Designing a nanobody against dihydrolipoamide succinyltransferase

The target is dihydrolipoamide succinyltransferase, the E2 component of 2-oxoglutarate dehydrogenase, from Nitrobacteraceae, possibly just one domain of it. The site is an exposed strand and its neighboring loops.

Target sequence: MITQIHVPTISNAGPKLSVGRWFKRVGDPVTVQEPLVEIETDNVTHEIHAPVTGVLSQISVKAGASVECGMVLGNISLF

Starting nanobody: QVQLVESGGGLVQTGGSLRLSCAASGRISPNVYIGWFRQAPGKEREFVSSIPRSELSVFYANSVKGRFTISRDNAKNTVYLQMNSLKAEDTAVYYCAAFKYPGLNGRNPYNVFYWGQGTQVTVSS

Backbone model:
């Protein structure tokens, strides 16, 4: 079973969003609520935490890349 | 009704640390953020950090990222702001707030439901 990590829909997001950094690499175990990835704006950084415990199986958008609300950032596999 | 009571402010030297607490009385909807704003003399109140009940979506003003950490204890209905590597520019009254949206624009949050009374943080150089 795979859980996708998305850029959340955030009202009044303002300027462009980008991936700041990933705190984990593909293949790393992750624990629920553990920080995974940062989404940056001009003024505020959004720290996205793991919604489930599993393995970070895919990073779809690398650090530094521009993103929009709703884009898939990566996957967590529960095996 | 919800009341927010801040504590933990004080006087600290540059480079020092403080931990603020915000105790919330009453029940807050899962969709509501609890967070911190600050206001220096002569300036507008600005967003610092916020965290929802789920703790899965944490926000920091870029000016404090890497130095401040927000957390919460849902059993105690309390939110904490650990402030490390404090600078003179961090001097302000820090307000706990309950609000609908994370302050992504860095100022004037949407739909603040409740404000605390504030706690003074003074960082001497």

Numbering is sequential along each chain, not by an antibody scheme. All structures and changes in binding here are computed, and none has been checked by experiment.

The binder's CDR2 and adjoining framework lie along target residues T45 to H49, while CDR3 reaches toward I10 and N12. Each variant is compared with the parent sequence, the best design so far. Substitutions are always in the binder.

In L56F+V58P+L104E, the original L56 rests on target Q33 and P51, L56 and V58 form backbone hydrogen bonds with H49 and E47, and L104 touches I10. Against the parent sequence, the variant ranks far lower for predicted binding. No reliable pose emerges. Proline lacks an amide hydrogen and may break the backbone pairing, though the other substitutions could contribute.

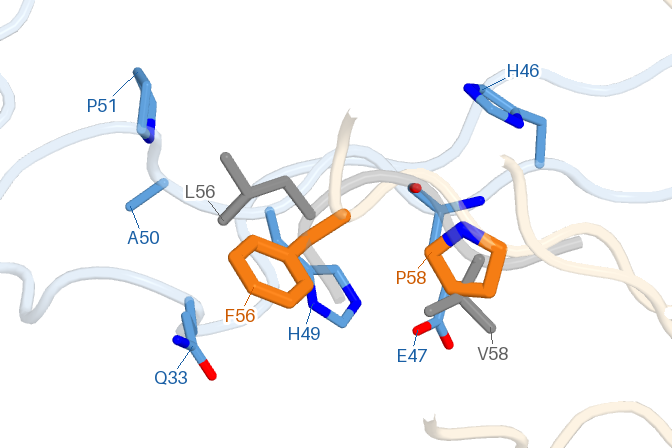
L56F and V58P near target Q33, E47, H49 and P51, with old side chains gray, new ones orange and target residues blue. The close-ups each come from a single predicted structure, whose polar contacts are dashed; some don't hold up in repeat predictions, and the text doesn't count them.

S57D replaces a CDR2 serine that lies against target H46 and hydrogen-bonds to it. The variant is expected to gain affinity. Aspartate keeps the same contacts, and its carboxylate may be a better partner for histidine. S57D is carried forward.

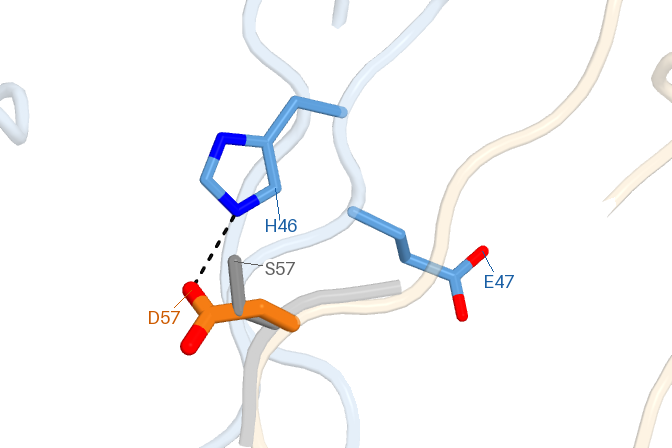
S57D with target H46 and E47.

Y101F+G106Y+R107F alters CDR3, where G106 grazes target V44 and the other two make no lasting contact. The combination renders the binder more potent in the prediction. Y106 now rests on V44 and F107 on N43 and V44, while F101 stays clear. Covering the hydrophobic valine plausibly helps, though no substitution can take individual credit. All three join the parent sequence.

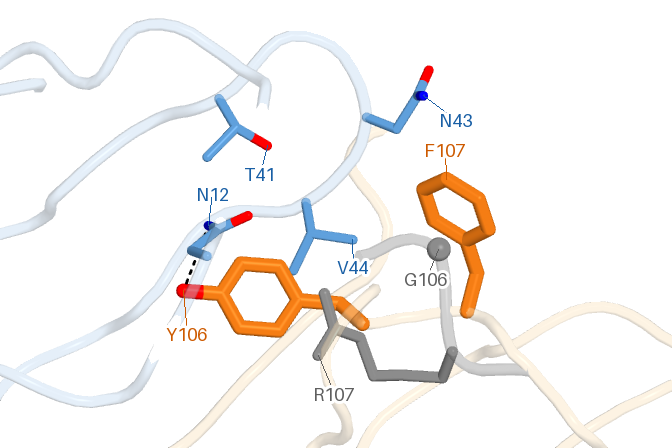
G106Y and R107F near target N43 and V44.

E55T+L56Q+L104H changes the CDR2 pair that touches target Q33 and bonds to H49, plus a leucine now only brushing N12. As modeled, it severely impairs binding. T55 disengages, Q56 only skims H49 and P51, and H104 brushes S11 and N12. Binder S54 also loses its bond to Q33, so a loosened CDR2 is a likely cause.

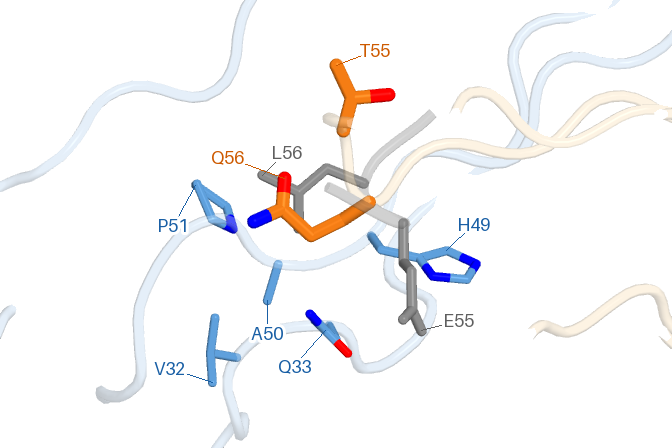
L56Q and E55T near target Q33, H49 and P51.

S54N+E55D+L104D replaces the residues whose backbones bond to target Q33 and H49, along with the leucine near N12. This variant loses predicted affinity. N54 and D55 preserve their predecessors' contacts and D104 gives up only a faint one, so the contacts do not explain the drop.

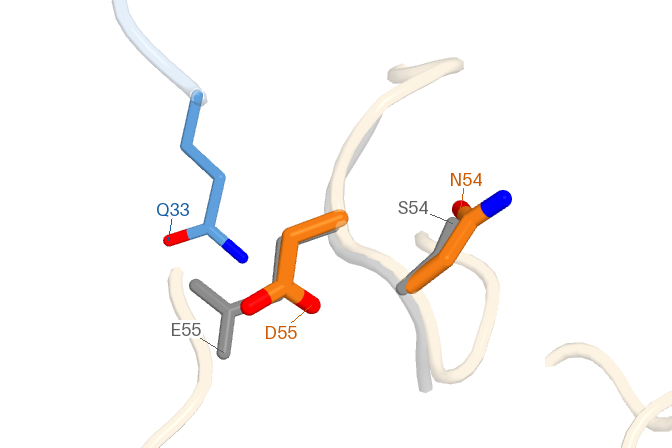
E55D and S54N beside target Q33.

E55D+Y106L shortens the glutamate lying on target Q33 and removes the ring from V44. It ranks far below the parent sequence for computed binding. D55 keeps its H49 bond but leaves Q33, L106 only grazes S11 and N12, and binder K65 loses its salt bridge to E38. These losses may add up.

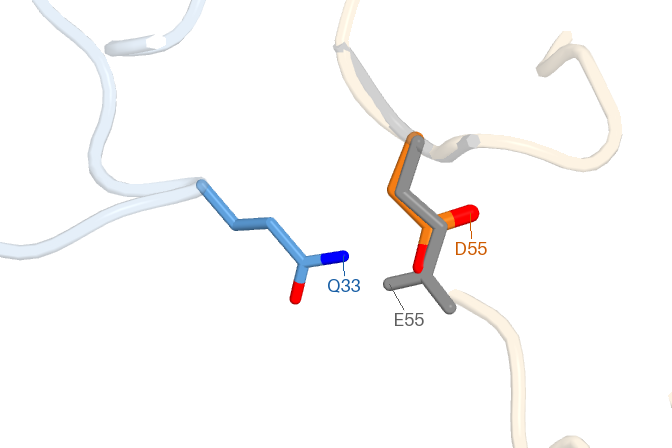
E55D beside target Q33.

L56V+F107D changes the leucine on target Q33 and P51 and the phenylalanine on N43 and V44. The variant is expected to lose much of its affinity. V56 still reaches P51 but not Q33, and D107 makes no stable contact. Reduced nonpolar coverage at either spot could be responsible.

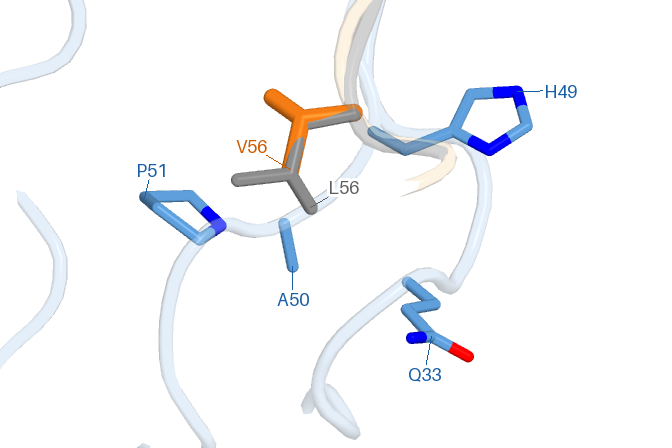
L56V near target Q33, H49 and P51.

F113D replaces a CDR3 residue with no persistent target contact. It renders the binder neither more nor less potent in the model. The aspartate also stays off the target, which probably explains the indifference. The parent sequence keeps F113.

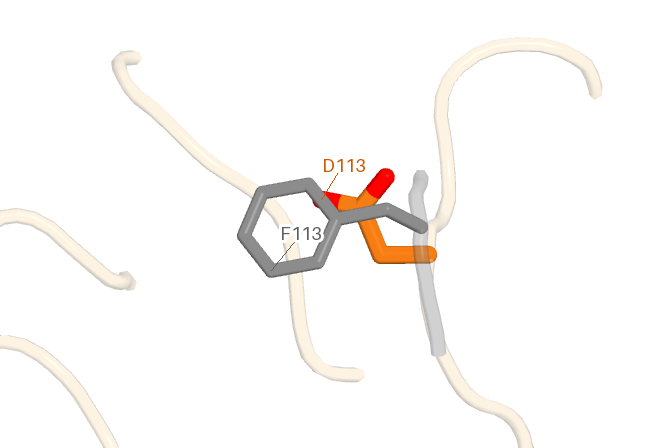
F113D, with no target residue close enough to draw.

V58T+P102N+Y106L changes residues that rest on target H49, I10 and V44, respectively. The modeled effect is much weaker binding. T58 adds hydrogen bonds to E47 and H49, while N102 and L106 lose contact. The new bonds apparently do not make up for what is lost.

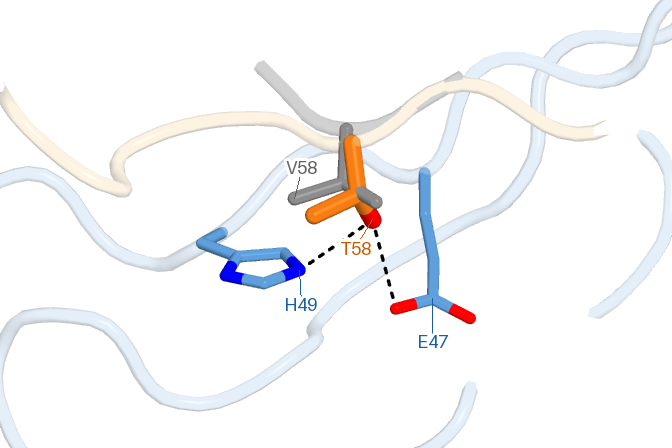
V58T with target E47 and H49.

L56F+V58Y puts aromatic rings where smaller side chains meet target Q33, P51 and H49. Predicted affinity falls steeply. F56 additionally reaches V32 and A50, and Y58 retains the valine's contacts. However, binder S54 loses its Q33 bond and E55 switches its bonding from H49 to Q33, suggesting that the bulk displaces the loop.

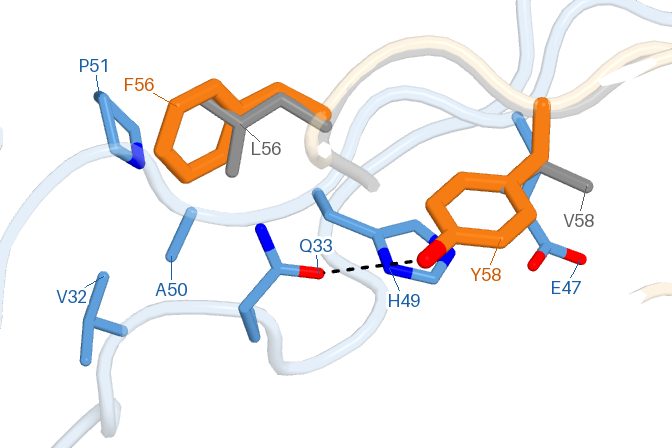
L56F and V58Y near target V32, Q33, H49 and P51.

D57Y replaces the aspartate hydrogen-bonded to target H46. Compared with the parent sequence, it ranks much lower for predicted binding. Tyrosine spreads over P8, H46 and I48, but the H46 hydrogen bond disappears, as does the one from binder S54 to Q33. A small polar partner seems to suit this histidine better than broader packing from this position.

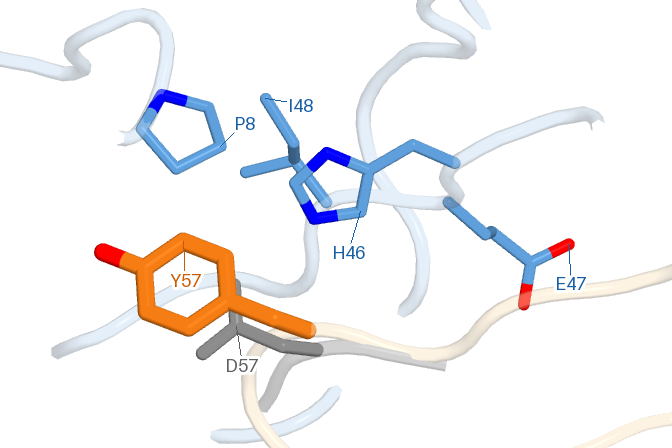
D57Y with target P8, H46 and I48.

L56V+L104I+Y106W alters the residues on target Q33 and P51, near N12, and on V44. The variant is expected to lose affinity sharply. V56 leaves Q33, I104 skims S11 and A13, and W106 moves to I10. Binder S54 and E55 lose their hydrogen bonds, while K65 gives up E40 and approaches the like-charged target R21. The whole interface may have shifted unfavorably.

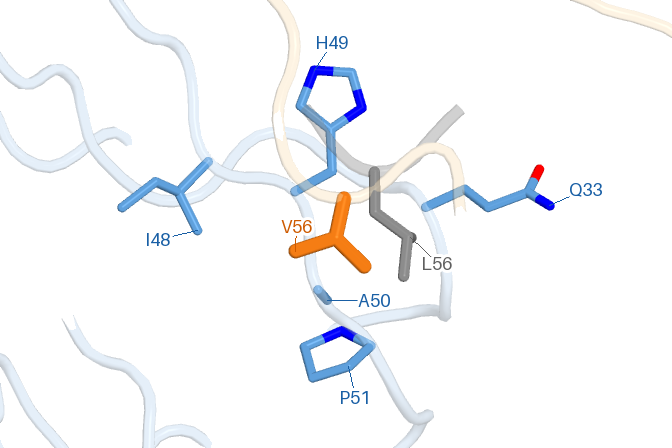
L56V near target Q33, H49 and P51.

E55T+F59L changes the glutamate at target Q33 and H49 and the ring spanning V44 and H46. It renders the binder far less potent in the model. T55 again disengages, binder S54 loses its Q33 bond, and L59 reaches only H46. New contacts elsewhere, with P8, S11 and E47, apparently cannot compensate.

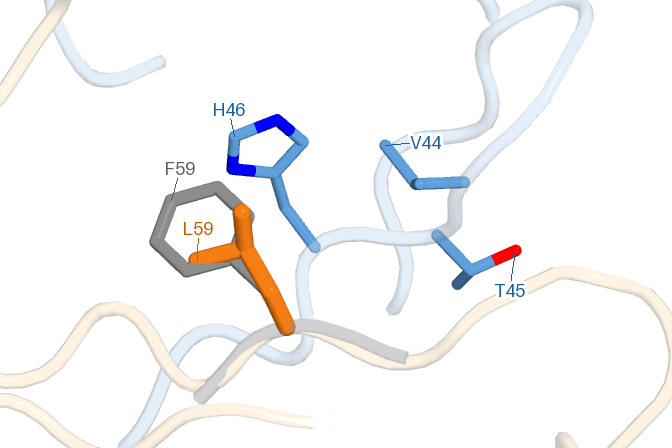
F59L with target V44, T45 and H46.

L104M+Y106K replaces the leucine brushing target N12 and the tyrosine on V44. As modeled, it leaves binding essentially unaffected. M104 still brushes N12, and K106 only grazes S11 and N12. The tyrosine's contact with V44 thus looks dispensable, and its loss alone may not explain the Y106L variants. The parent sequence stays unchanged.

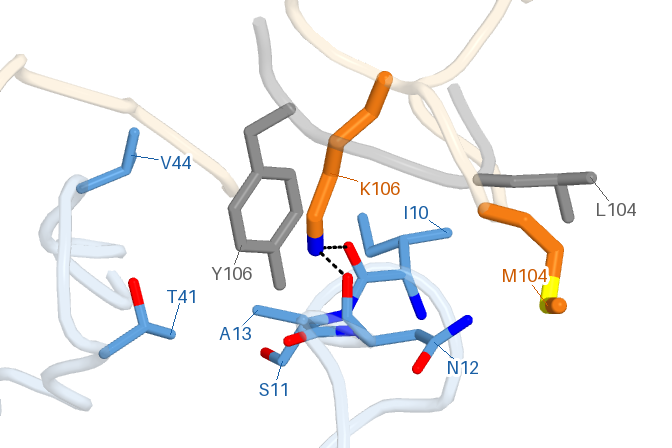
Y106K and L104M near target S11, N12 and V44.

V58T, now alone, swaps a methyl for a hydroxyl in the valine lying on target H49. The variant loses a great deal of predicted affinity. Threonine keeps the backbone pairing and adds hydrogen bonds to E47 and H49, so no missing contact explains this. Stripping water from the hydroxyl may cost more than those bonds return.

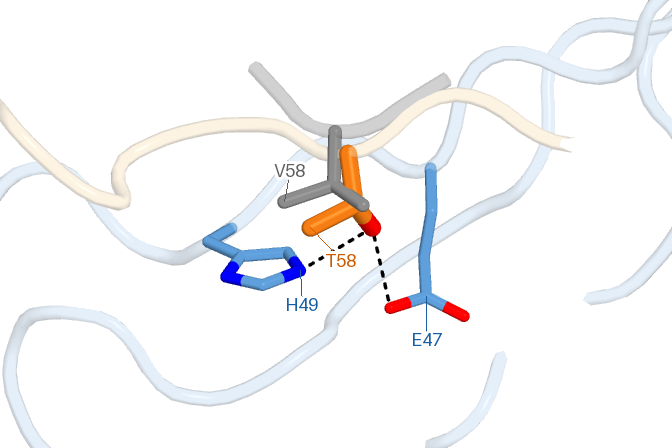
V58T with target E47 and H49.

L104D+N105Y changes the leucine near target N12 and an asparagine with no settled contact. It ranks above the parent sequence for predicted binding. Y105 lies against P15, L17, T41 and H46 and hydrogen-bonds to H46, Y106 now rests on G14 and P15, and D104 lightly touches the I10 to P15 loop. Tyrosine's ring and hydroxyl plausibly suit this mixed patch, although N105Y is never tested alone. Both substitutions are kept.

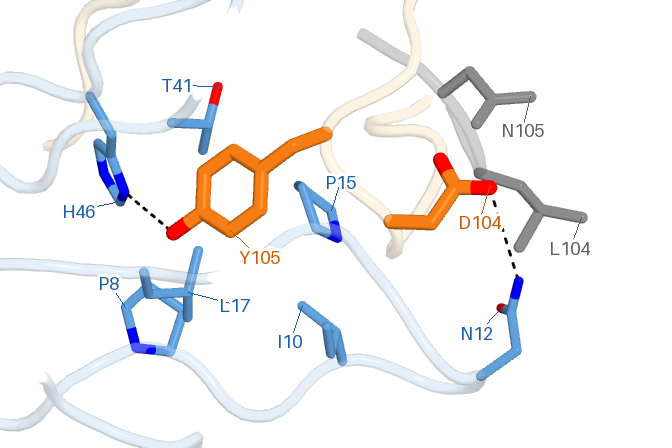
N105Y and L104D near target P15, L17, T41 and H46, with the old binder overlaid on the new pose.

The best design overall is S57D+Y101F+L104D+N105Y+G106Y+R107F, which is predicted to bind far better than the start, with a confidently modeled interface.

Final sequence: QVQLVESGGGLVQTGGSLRLSCAASGRISPNVYIGWFRQAPGKEREFVSSIPRSELDVFYANSVKGRFTISRDNAKNTVYLQMNSLKAEDTAVYYCAAFKFPGDYYFNPYNVFYWGQGTQVTVSS

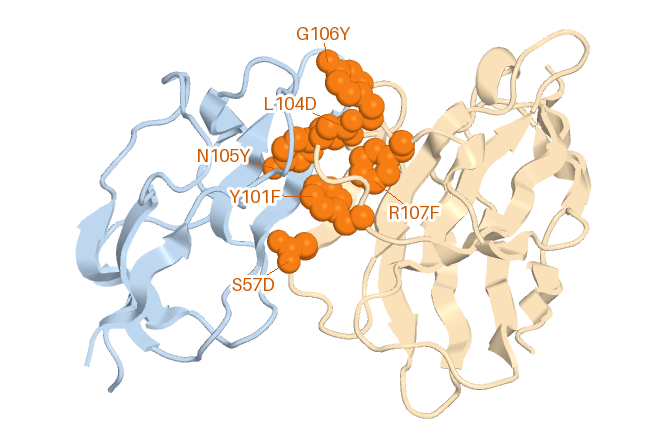
The final complex, target pale blue and binder pale orange, with side chains that differ from the start as orange spheres.

For this target, the predictions favor a binder whose L56, V58 and Y60 pair backbones with target H49, E47 and T45. They favor leucine at 56, a small nonpolar valine at 58, and aspartate at 57 facing target H46. Binder E55 and F59 seem worth keeping, though neither is changed alone. Framework N62 bonds to the target's T41 to T45 turn and K65 pairs with E38 and E40, but neither is varied.

In CDR3, the predictions favor aromatic side chains, with F101 on target I10, Y105 between P15 and H46, Y106 on G14 and P15, and F107 on V44. Positions 104 and 113 look more permissive. The changes to avoid are bulky rings at 56 to 58, threonine or proline at 58, and shorter side chains that pull 55 or 56 away from target Q33, even when the model shows new contacts in exchange.